A loop proline, touched by several antibody side chains at once, marks this site on a CoA-binding domain-containing protein from Bacillota.

Target sequence: MDYVEEALKRKVWAVVGATDTKEKFGYKIYKNLKLSGYTVYPVNPHYQSVDGDICYESLLKLPVLPEVVDMVVSPKIGDKFVEEAAKLGVDIIWFQPGAESEELVNKAKNLGLNVVYNTCVMIESDKRK

Starting antibody Fv: VH: QVQLVQSGAEVKKPGSSVKVSCKASGGNFRISRIHWVRQAPGQGLEWMGGILPVFDATDYNQRFKGRVTITADESTSTAYMELSSLRSEDTAVYYCARAERYFVDGLGLQYWGQGTLVTVSS VL: DIVMTQTPLSLSVTPGQPASISCRSSQSNPNPNEPIIPHWYLQKPGQSPQLLIYFVSDRASGVPDRFSGSGSGTDFTLKISRVEAEDVGVYYCMQSLLLPLTFGQGTKLEIK

Here is the predicted structure of the unmutated complex.
């Protein structure tokens, strides 16, 4: 049930909802994961680049298969990305606070994804330093 | 199930300070952003600032910079707003409001306290 | 600071008739990739504000479907398809994209 430790051991991440707006958690999380040494891909259909990195419009367009998908978008927006993650066979999906709903978590589980929610990746990552 | 209960009304003299408490129950306090919003008599809503307890991260409306201090105590699930150097124009109802577990935009201020009337009079 | 401007500031409406409230932001986001996302609140007489509409158009739990939100860019609208006596109060729009968070001036709705 607790996939937090498993997720933090993975190397390749995608952040859905990464942004260049420094006040938003999509920026803060993306930047934090990069500085922590993970290989991180930003996913946001509204951006060509985020924090100087090429940004992808969907998980399907990524150059590699991410092991962890970190969701930093509302449940309404995230629904399609959960489907993409399942189609790709992504190992773990992590919903940041506010990105989950009961329906979306159940959908992700039913599609075979290992789900993390109700905690922040920055908090959990900092504990391991 | 989320509830926000604020401290009672206060009457203050100009030049003094007031500290309003906001005790949260339900949900996860440490990852919820608590905001402070005031409403002067007959006026609209004005955002004062907020705190995300887990990071002790505060933001303040520049109009109040130097006079407002917002803190949180995770052990009691209570946020505090202190306003110093009070003036008669600080007479208002002060609300706390909570964005439950929201690191994601677009969800709004879902829960509000009952409000605390602060009256500043000579 | 983003200024949110509501029109009208006061409405007097016959029960059963529609009502419409406009909210305009003083600017779009300096980052053109991220639109303004307003929320709407209702403050009934003697009560705290309550969330009515979030994320432009989504109704909060328990909000009747006669309330709808719409808009894009800098122009947003709250509509009530048929006003009822319980809808009396002051309506506020709010943006949460950039700090400081800012509210519109409020629109007082009364029954004629």
């Amino acid at each position: 049930m607790d996939y937090v430790e498993e997720a933090l051991k993975r190397k390749v991440w995608a952040v859905v909802g990464a942004t260049d707006t420094k006040e938003k958690f999509g920026y803060k999380i993306y930047k934090n994961l990069k500085l922590s040494g993970y290989t991180v891909y930003p996913v946001n259909p509204h951006y060509q680049s985020v924090d100087g990195d090429i940004c992808y419009e969907s998980l399907l367009k990524l150059p590699v298969l991410p092991e962890v998908v970190d969701m930093v978008v509302s449940p309404k927006i995230g629904d399609k990305f959960v489907e993409e993650a399942a189609k790709l066979g992504v190992d773990i999906i992590w919903f940041q606070p506010g990105a989950e709903s009961e329906e979306l978590v159940n959908k992700a589980k039913n599609l075979g994804l290992n789900v993390v929610y109700n905690t922040c990746v920055m908090i959990e990552s900092d504990k391991r330093k | 199930q989320v509830q926000l209960v604020q401290s009672g009304a206060e009457v203050k003299k100009p030049g003094s300070s007031v500290k309003v408490s906001c005790k949260a129950s339900g949900g996860n306090f440490r990852i919820s952003r608590i905001h402070w919003v005031r409403q002067a008599p007959g006026q609209g809503l004005e955002w004062m600032g907020g705190i995300l307890p887990v990071f002790d991260a505060t933001d303040y409306n520049q109009r109040f910079k130097g006079r407002v201090t917002i803190t949180a105590d995770e052990s009691t699930s209570t946020a505090y707003m202190e306003l110093s150097s009070l003036r008669s124009e600080d007479t208002a109802v002060y609300y706390c409001a909570r964005a439950e577990r929201y690191f994601v935009d677009g969800l709004g201020l879902q829960y509000w306290g009952q409000g605390t009337l602060v009256t500043v009079s000579s | 600071d983003i200024v949110m401007t509501q029109t009208p500031l006061s409405l007097s409406v016959t029960p059963g008739q529609p009502a419409s409230i406009s909210c305009r932001s003083s600017q779009s986001n300096p980052n053109p990739n991220e639109p303004i996302i307003p929320h709407w609140y209702l403050q009934k007489p003697g009560q705290s504000p309550q969330l009515l509409i979030y994320f432009v158009s989504d109704r909060a739990s328990g909000v009747p479907d006669r309330f709808s939100g719409s808009g894009s860019g800098t122009d947003f609208t709250l509509k009530i398809s048929r006003v009822e006596a319980e809808d009396v109060g002051v309506y506020y729009c709010m943006q949460s994209l950039l700090l400081p968070l800012t509210f519109g001036q409020g629109t007082k709705l009364e029954i004629k």

However plausible they look, all structures and binding effects here are computed, not measured. Numbering runs sequentially along each chain. Binder residues are labelled VH or VL, and all others, including that proline, Pro97, are the target's. The starting Fv is our first lead.

We begin in CDR-H3 with VH Phe103Tyr and VH Val104Phe. The original phenylalanine lies against Phe25, Pro97 and Cys120, while the valine nestles among Val72, Val73, Gly98 and Ala99. This variant shows greatly reduced predicted binding. It has no reliable pose, so crowding by the larger side chains is only a guess.

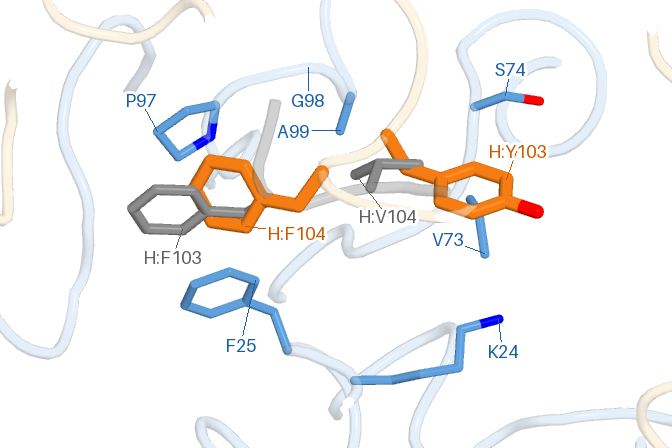
VH Val104Phe and VH Phe103Tyr near Phe25, Val73 and Pro97, with old side chains gray, new ones orange and target residues blue. In every panel, a dashed line is a polar contact in that particular model; the text counts only contacts that most of the models share.

VH Arg101Gln alters a CDR-H3 residue that touches Pro97 and pairs with Glu100. Its partner, VL Glu34Trp, replaces a CDR-L1 carboxylate bonded to Thr19, Thr21, Tyr47 and Lys24. The prediction flags this design as probably looser than the current lead. Its placement is uncertain, but losing both salt bridges could be costly.

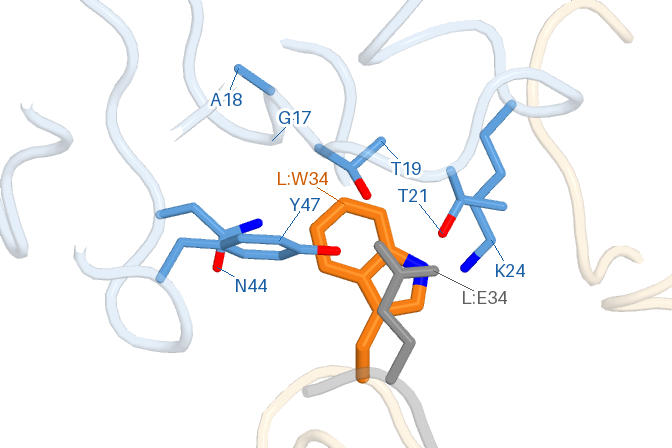
VL Glu34Trp, overlaid on the earlier pose, near Thr19, Thr21, Lys24 and Tyr47.

VH Val54Trp enlarges a CDR-H2 contact with Ile123, and VH Asp105Trp replaces a CDR-H3 salt bridge partner of Lys24. If both are made, binding is expected to be far poorer. No dependable structure emerges; bulk and lost charge are both suspects.

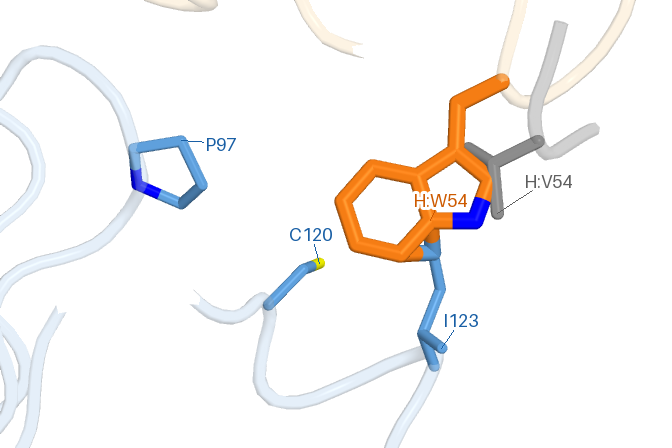
VH Val54Trp beside Pro97, Cys120 and Ile123.

VH Val104Lys changes the valine beside Val72 and Val73, and VH Leu107Gly removes a side chain resting on Gly98. With these, computed binding comes out much weaker than for the current lead. The geometry is unresolved, though a charge would presumably sit badly in the valine's nonpolar niche.

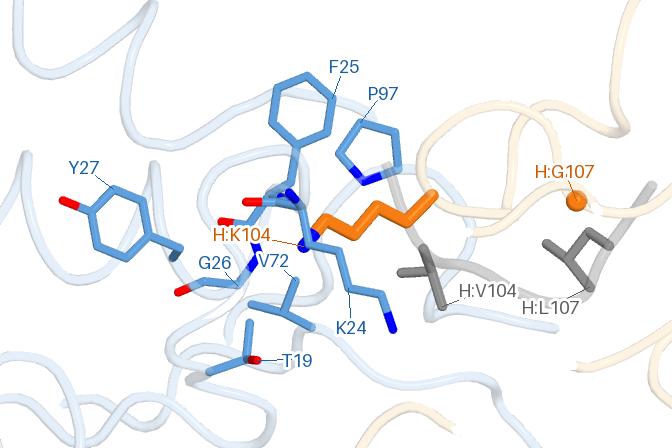
VH Val104Lys and VH Leu107Gly, overlaid on the earlier pose, with Phe25, Val72 and Pro97.

VH Arg101Phe gives up the charge facing Glu100, while VH Val104Leu lengthens the side chain against Val72 and Val73. The variant shows reduced binding in the model. Without a trustworthy pose, I cannot separate lost charge from poor fit.

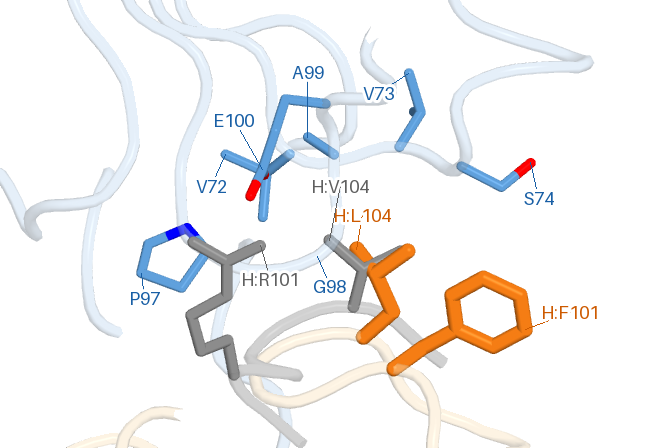
VH Val104Leu and VH Arg101Phe near Val72, Val73, Pro97 and Glu100.

VH Val54Thr and VH Phe55Ala alter the CDR-H2 pair covering the helical residues Met122 and Ile123. This design is flagged as probably looser in the prediction. Its contacts are uncertain, but a polar group and a missing ring would plausibly cover that greasy patch less well.

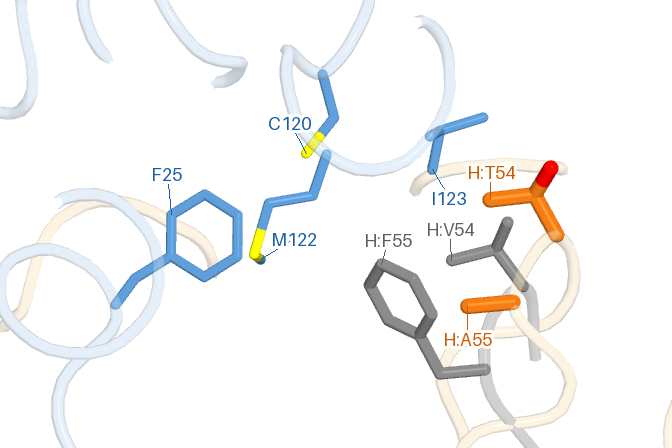
VH Phe55Ala and VH Val54Thr facing Phe25, Met122 and Ile123.

In CDR-H3, VH Tyr102Glu replaces a ring that grazes Pro97, and VH Leu107Ser shortens the leucine on Gly98. If both are made, predicted binding is comparable, so the starting Fv remains the lead. The glutamate skims Phe25 and Pro97, and the serine makes no lasting contact, suggesting that both positions are peripheral.

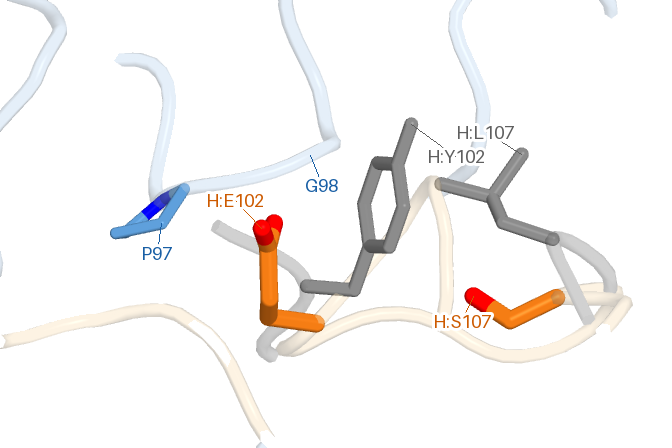
VH Tyr102Glu and VH Leu107Ser near Pro97 and Gly98.

VH Arg101Thr replaces the arginine at Pro97 and Glu100, alongside VL Pro32Gly at a CDR-L1 position with no stable contact. With these, modelled binding comes out stronger, and both are carried forward. The threonine hydrogen-bonds to the Pro97 backbone and leans on Gly98, while VL Pro35 now reaches His46. A short hydroxyl side chain may suit this backbone, though the glycine could also help by letting its loop resettle.

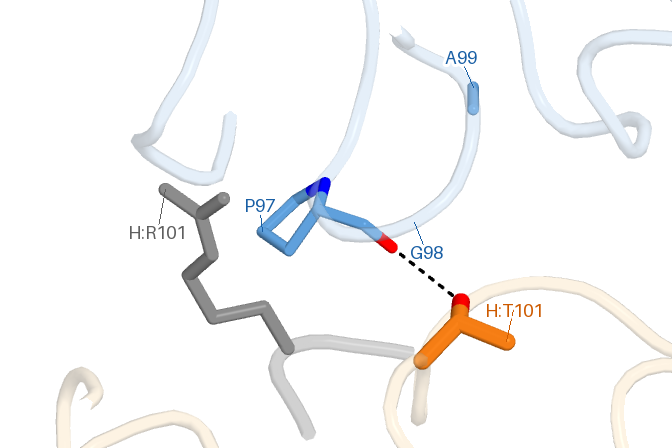
VH Arg101Thr beside Pro97, Gly98 and Ala99, with the old binder overlaid on the new pose.

VH Arg33Gly removes a CDR-H1 side chain with no persistent contact. VL Asn33Gly removes one that lies against His46 and Tyr47 and hydrogen-bonds to the His46 backbone. The variant shows greatly improved predicted binding and becomes the current lead. Neither glycine makes much contact, and VL Asn31 loses a bond to Thr21. However, VH Phe55 gains Cys120, and VL Glu34 bonds to Asn44 and touches His46. The benefit may be indirect, with neighbours seating better.

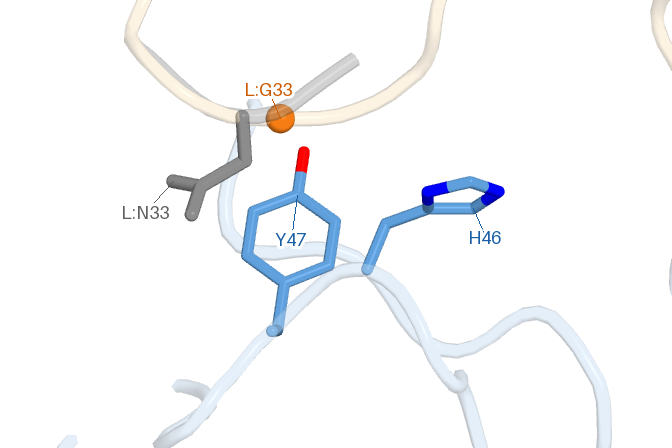
VL Asn33Gly beside His46 and Tyr47.

VL Gly32Tyr adds a ring where the glycine brushes His46, and VL Leu97Thr changes a CDR-L3 residue whose backbone bonds to Lys24. The model flags the pair as probably looser than the current lead. Both contacts persist, but VL Glu34 slips off His46, which is too little to explain the result.

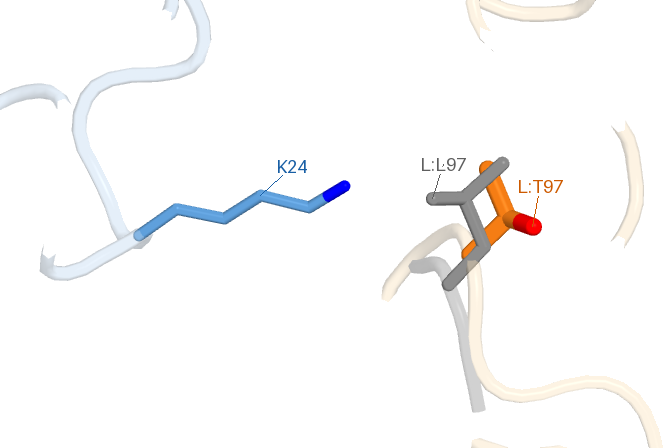
VL Leu97Thr beside Lys24.

VH Val104Leu, in the niche by Val72 and Val73, now comes with VL Ser96Gln, whose serine only skims Lys24. If these are made, binding is expected to be poorer. Both keep their partners, yet contacts lapse between VH Phe55 and Cys120, VL Glu34 and His46, and VL Asp58 and Lys76, where packing is lost. Perhaps the extra bulk nudges the whole Fv.

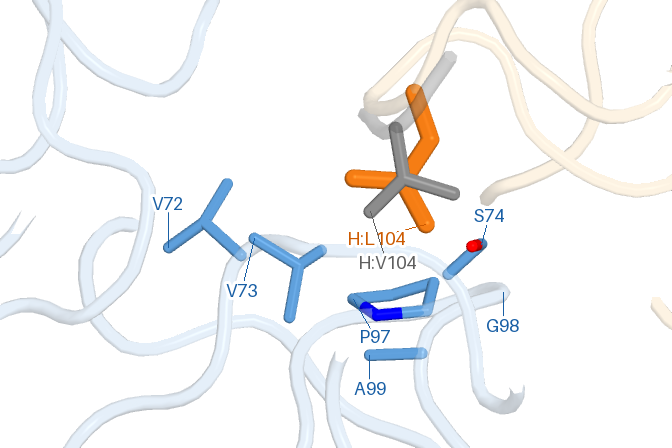
VH Val104Leu among Val72, Val73, Gly98 and Ala99.

VH Thr101Asn replaces the residue bonded to the Pro97 backbone, and VH Val104His puts a polar ring in the valine's niche. With these, computed binding comes out far weaker. The asparagine keeps Gly98 but loses the hydrogen bond, the histidine finds no stable contact, and VH Phe103 leaves Cys120. CDR-H3 apparently no longer seats snugly.

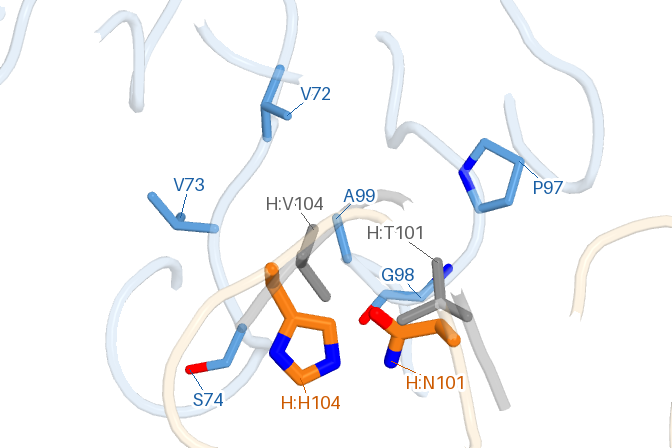
VH Val104His and VH Thr101Asn near Val72, Val73, Pro97 and Gly98.

VH Thr101Ser trims a methyl from the residue at Pro97 and Gly98, while VL Leu97Ile reshapes the one bonded to Lys24. This variant shows improved predicted binding and takes the lead. Both hydrogen bonds survive, though the serine no longer touches Gly98 and VL Glu34 leaves His46. The contacts do not explain the gain.

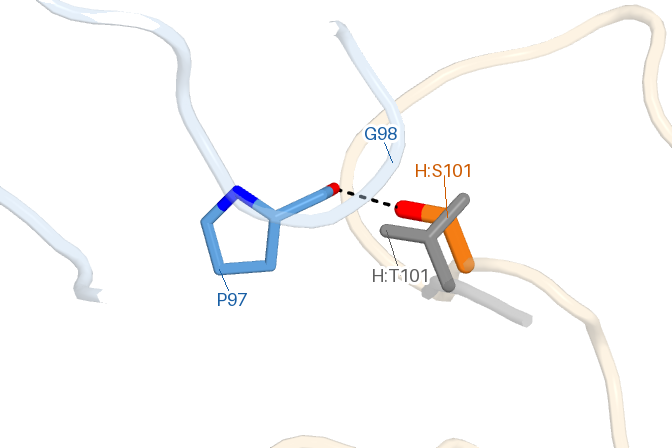
VH Thr101Ser beside Pro97 and Gly98.

VH Ser101Phe and VL Glu34Tyr put aromatic rings in place of hydrogen-bond partners of Pro97 and of Asn44 and Tyr47, respectively. The prediction flags this design as probably much looser. The phenylalanine rests on Pro97 and Gly98, the tyrosine meets Asn44, His46, Val73 and Ile77, and VL Phe55 shifts off Ile77. The new packing seemingly cannot repay the lost hydrogen bonds.

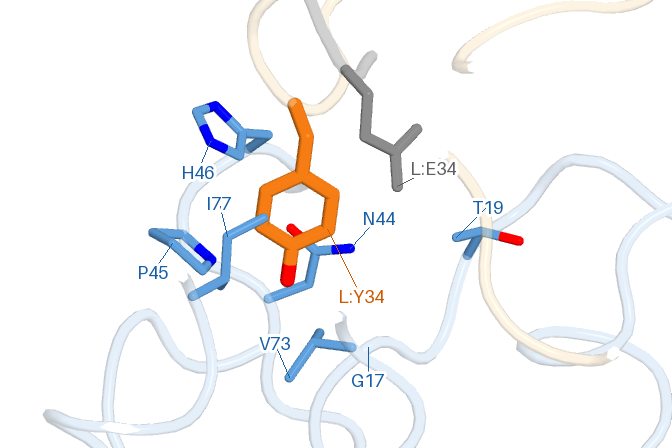
VL Glu34Tyr among Asn44, His46, Val73 and Ile77.

The best design overall carries VH Arg33Gly and VH Arg101Ser with VL Pro32Gly, VL Asn33Gly and VL Leu97Ile. It is predicted to bind far better than the starting Fv.

Its sequence: VH: QVQLVQSGAEVKKPGSSVKVSCKASGGNFRISGIHWVRQAPGQGLEWMGGILPVFDATDYNQRFKGRVTITADESTSTAYMELSSLRSEDTAVYYCARAESYFVDGLGLQYWGQGTLVTVSS VL: DIVMTQTPLSLSVTPGQPASISCRSSQSNPNGGEPIIPHWYLQKPGQSPQLLIYFVSDRASGVPDRFSGSGSGTDFTLKISRVEAEDVGVYYCMQSILLPLTFGQGTKLEIK

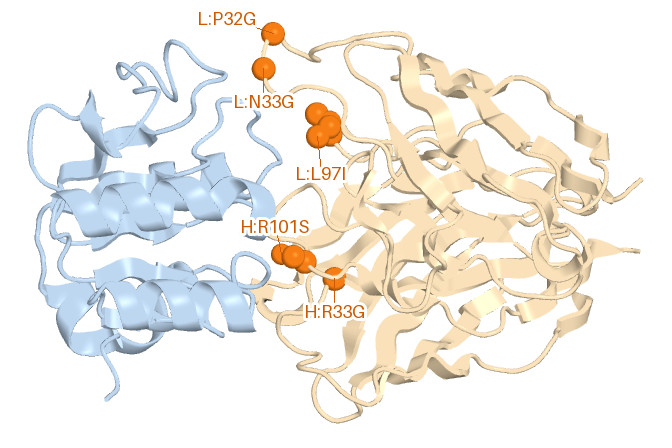
The whole final complex, with the target pale blue, the binder pale orange and side chains that differ from the start as orange spheres.

Against this target, the predictions favor a closely fitted hydrophobic core: VH Phe103 on Phe25, Pro97 and Cys120, VH Val54 and VH Phe55 over the Met122 and Ile123 patch, and a compact VH Val104 beside Val72 and Val73. Around it they favor polar partners, with a small hydroxyl side chain at VH 101 for the Pro97 backbone, VL Glu34 for Asn44 and Tyr47, VH Asp105 for Lys24, and the unvaried VL Asp58 for Lys76. Glycines at VH 33, VL 32 and VL 33 may help the loops settle.

Because the replacements come in pairs, each individual preference remains an inference. On that footing, the predictions argue against larger or charged residues at VH 104, stripping the hydrophobic side chains from CDR-H2, and trading the polar partners for aromatic bulk.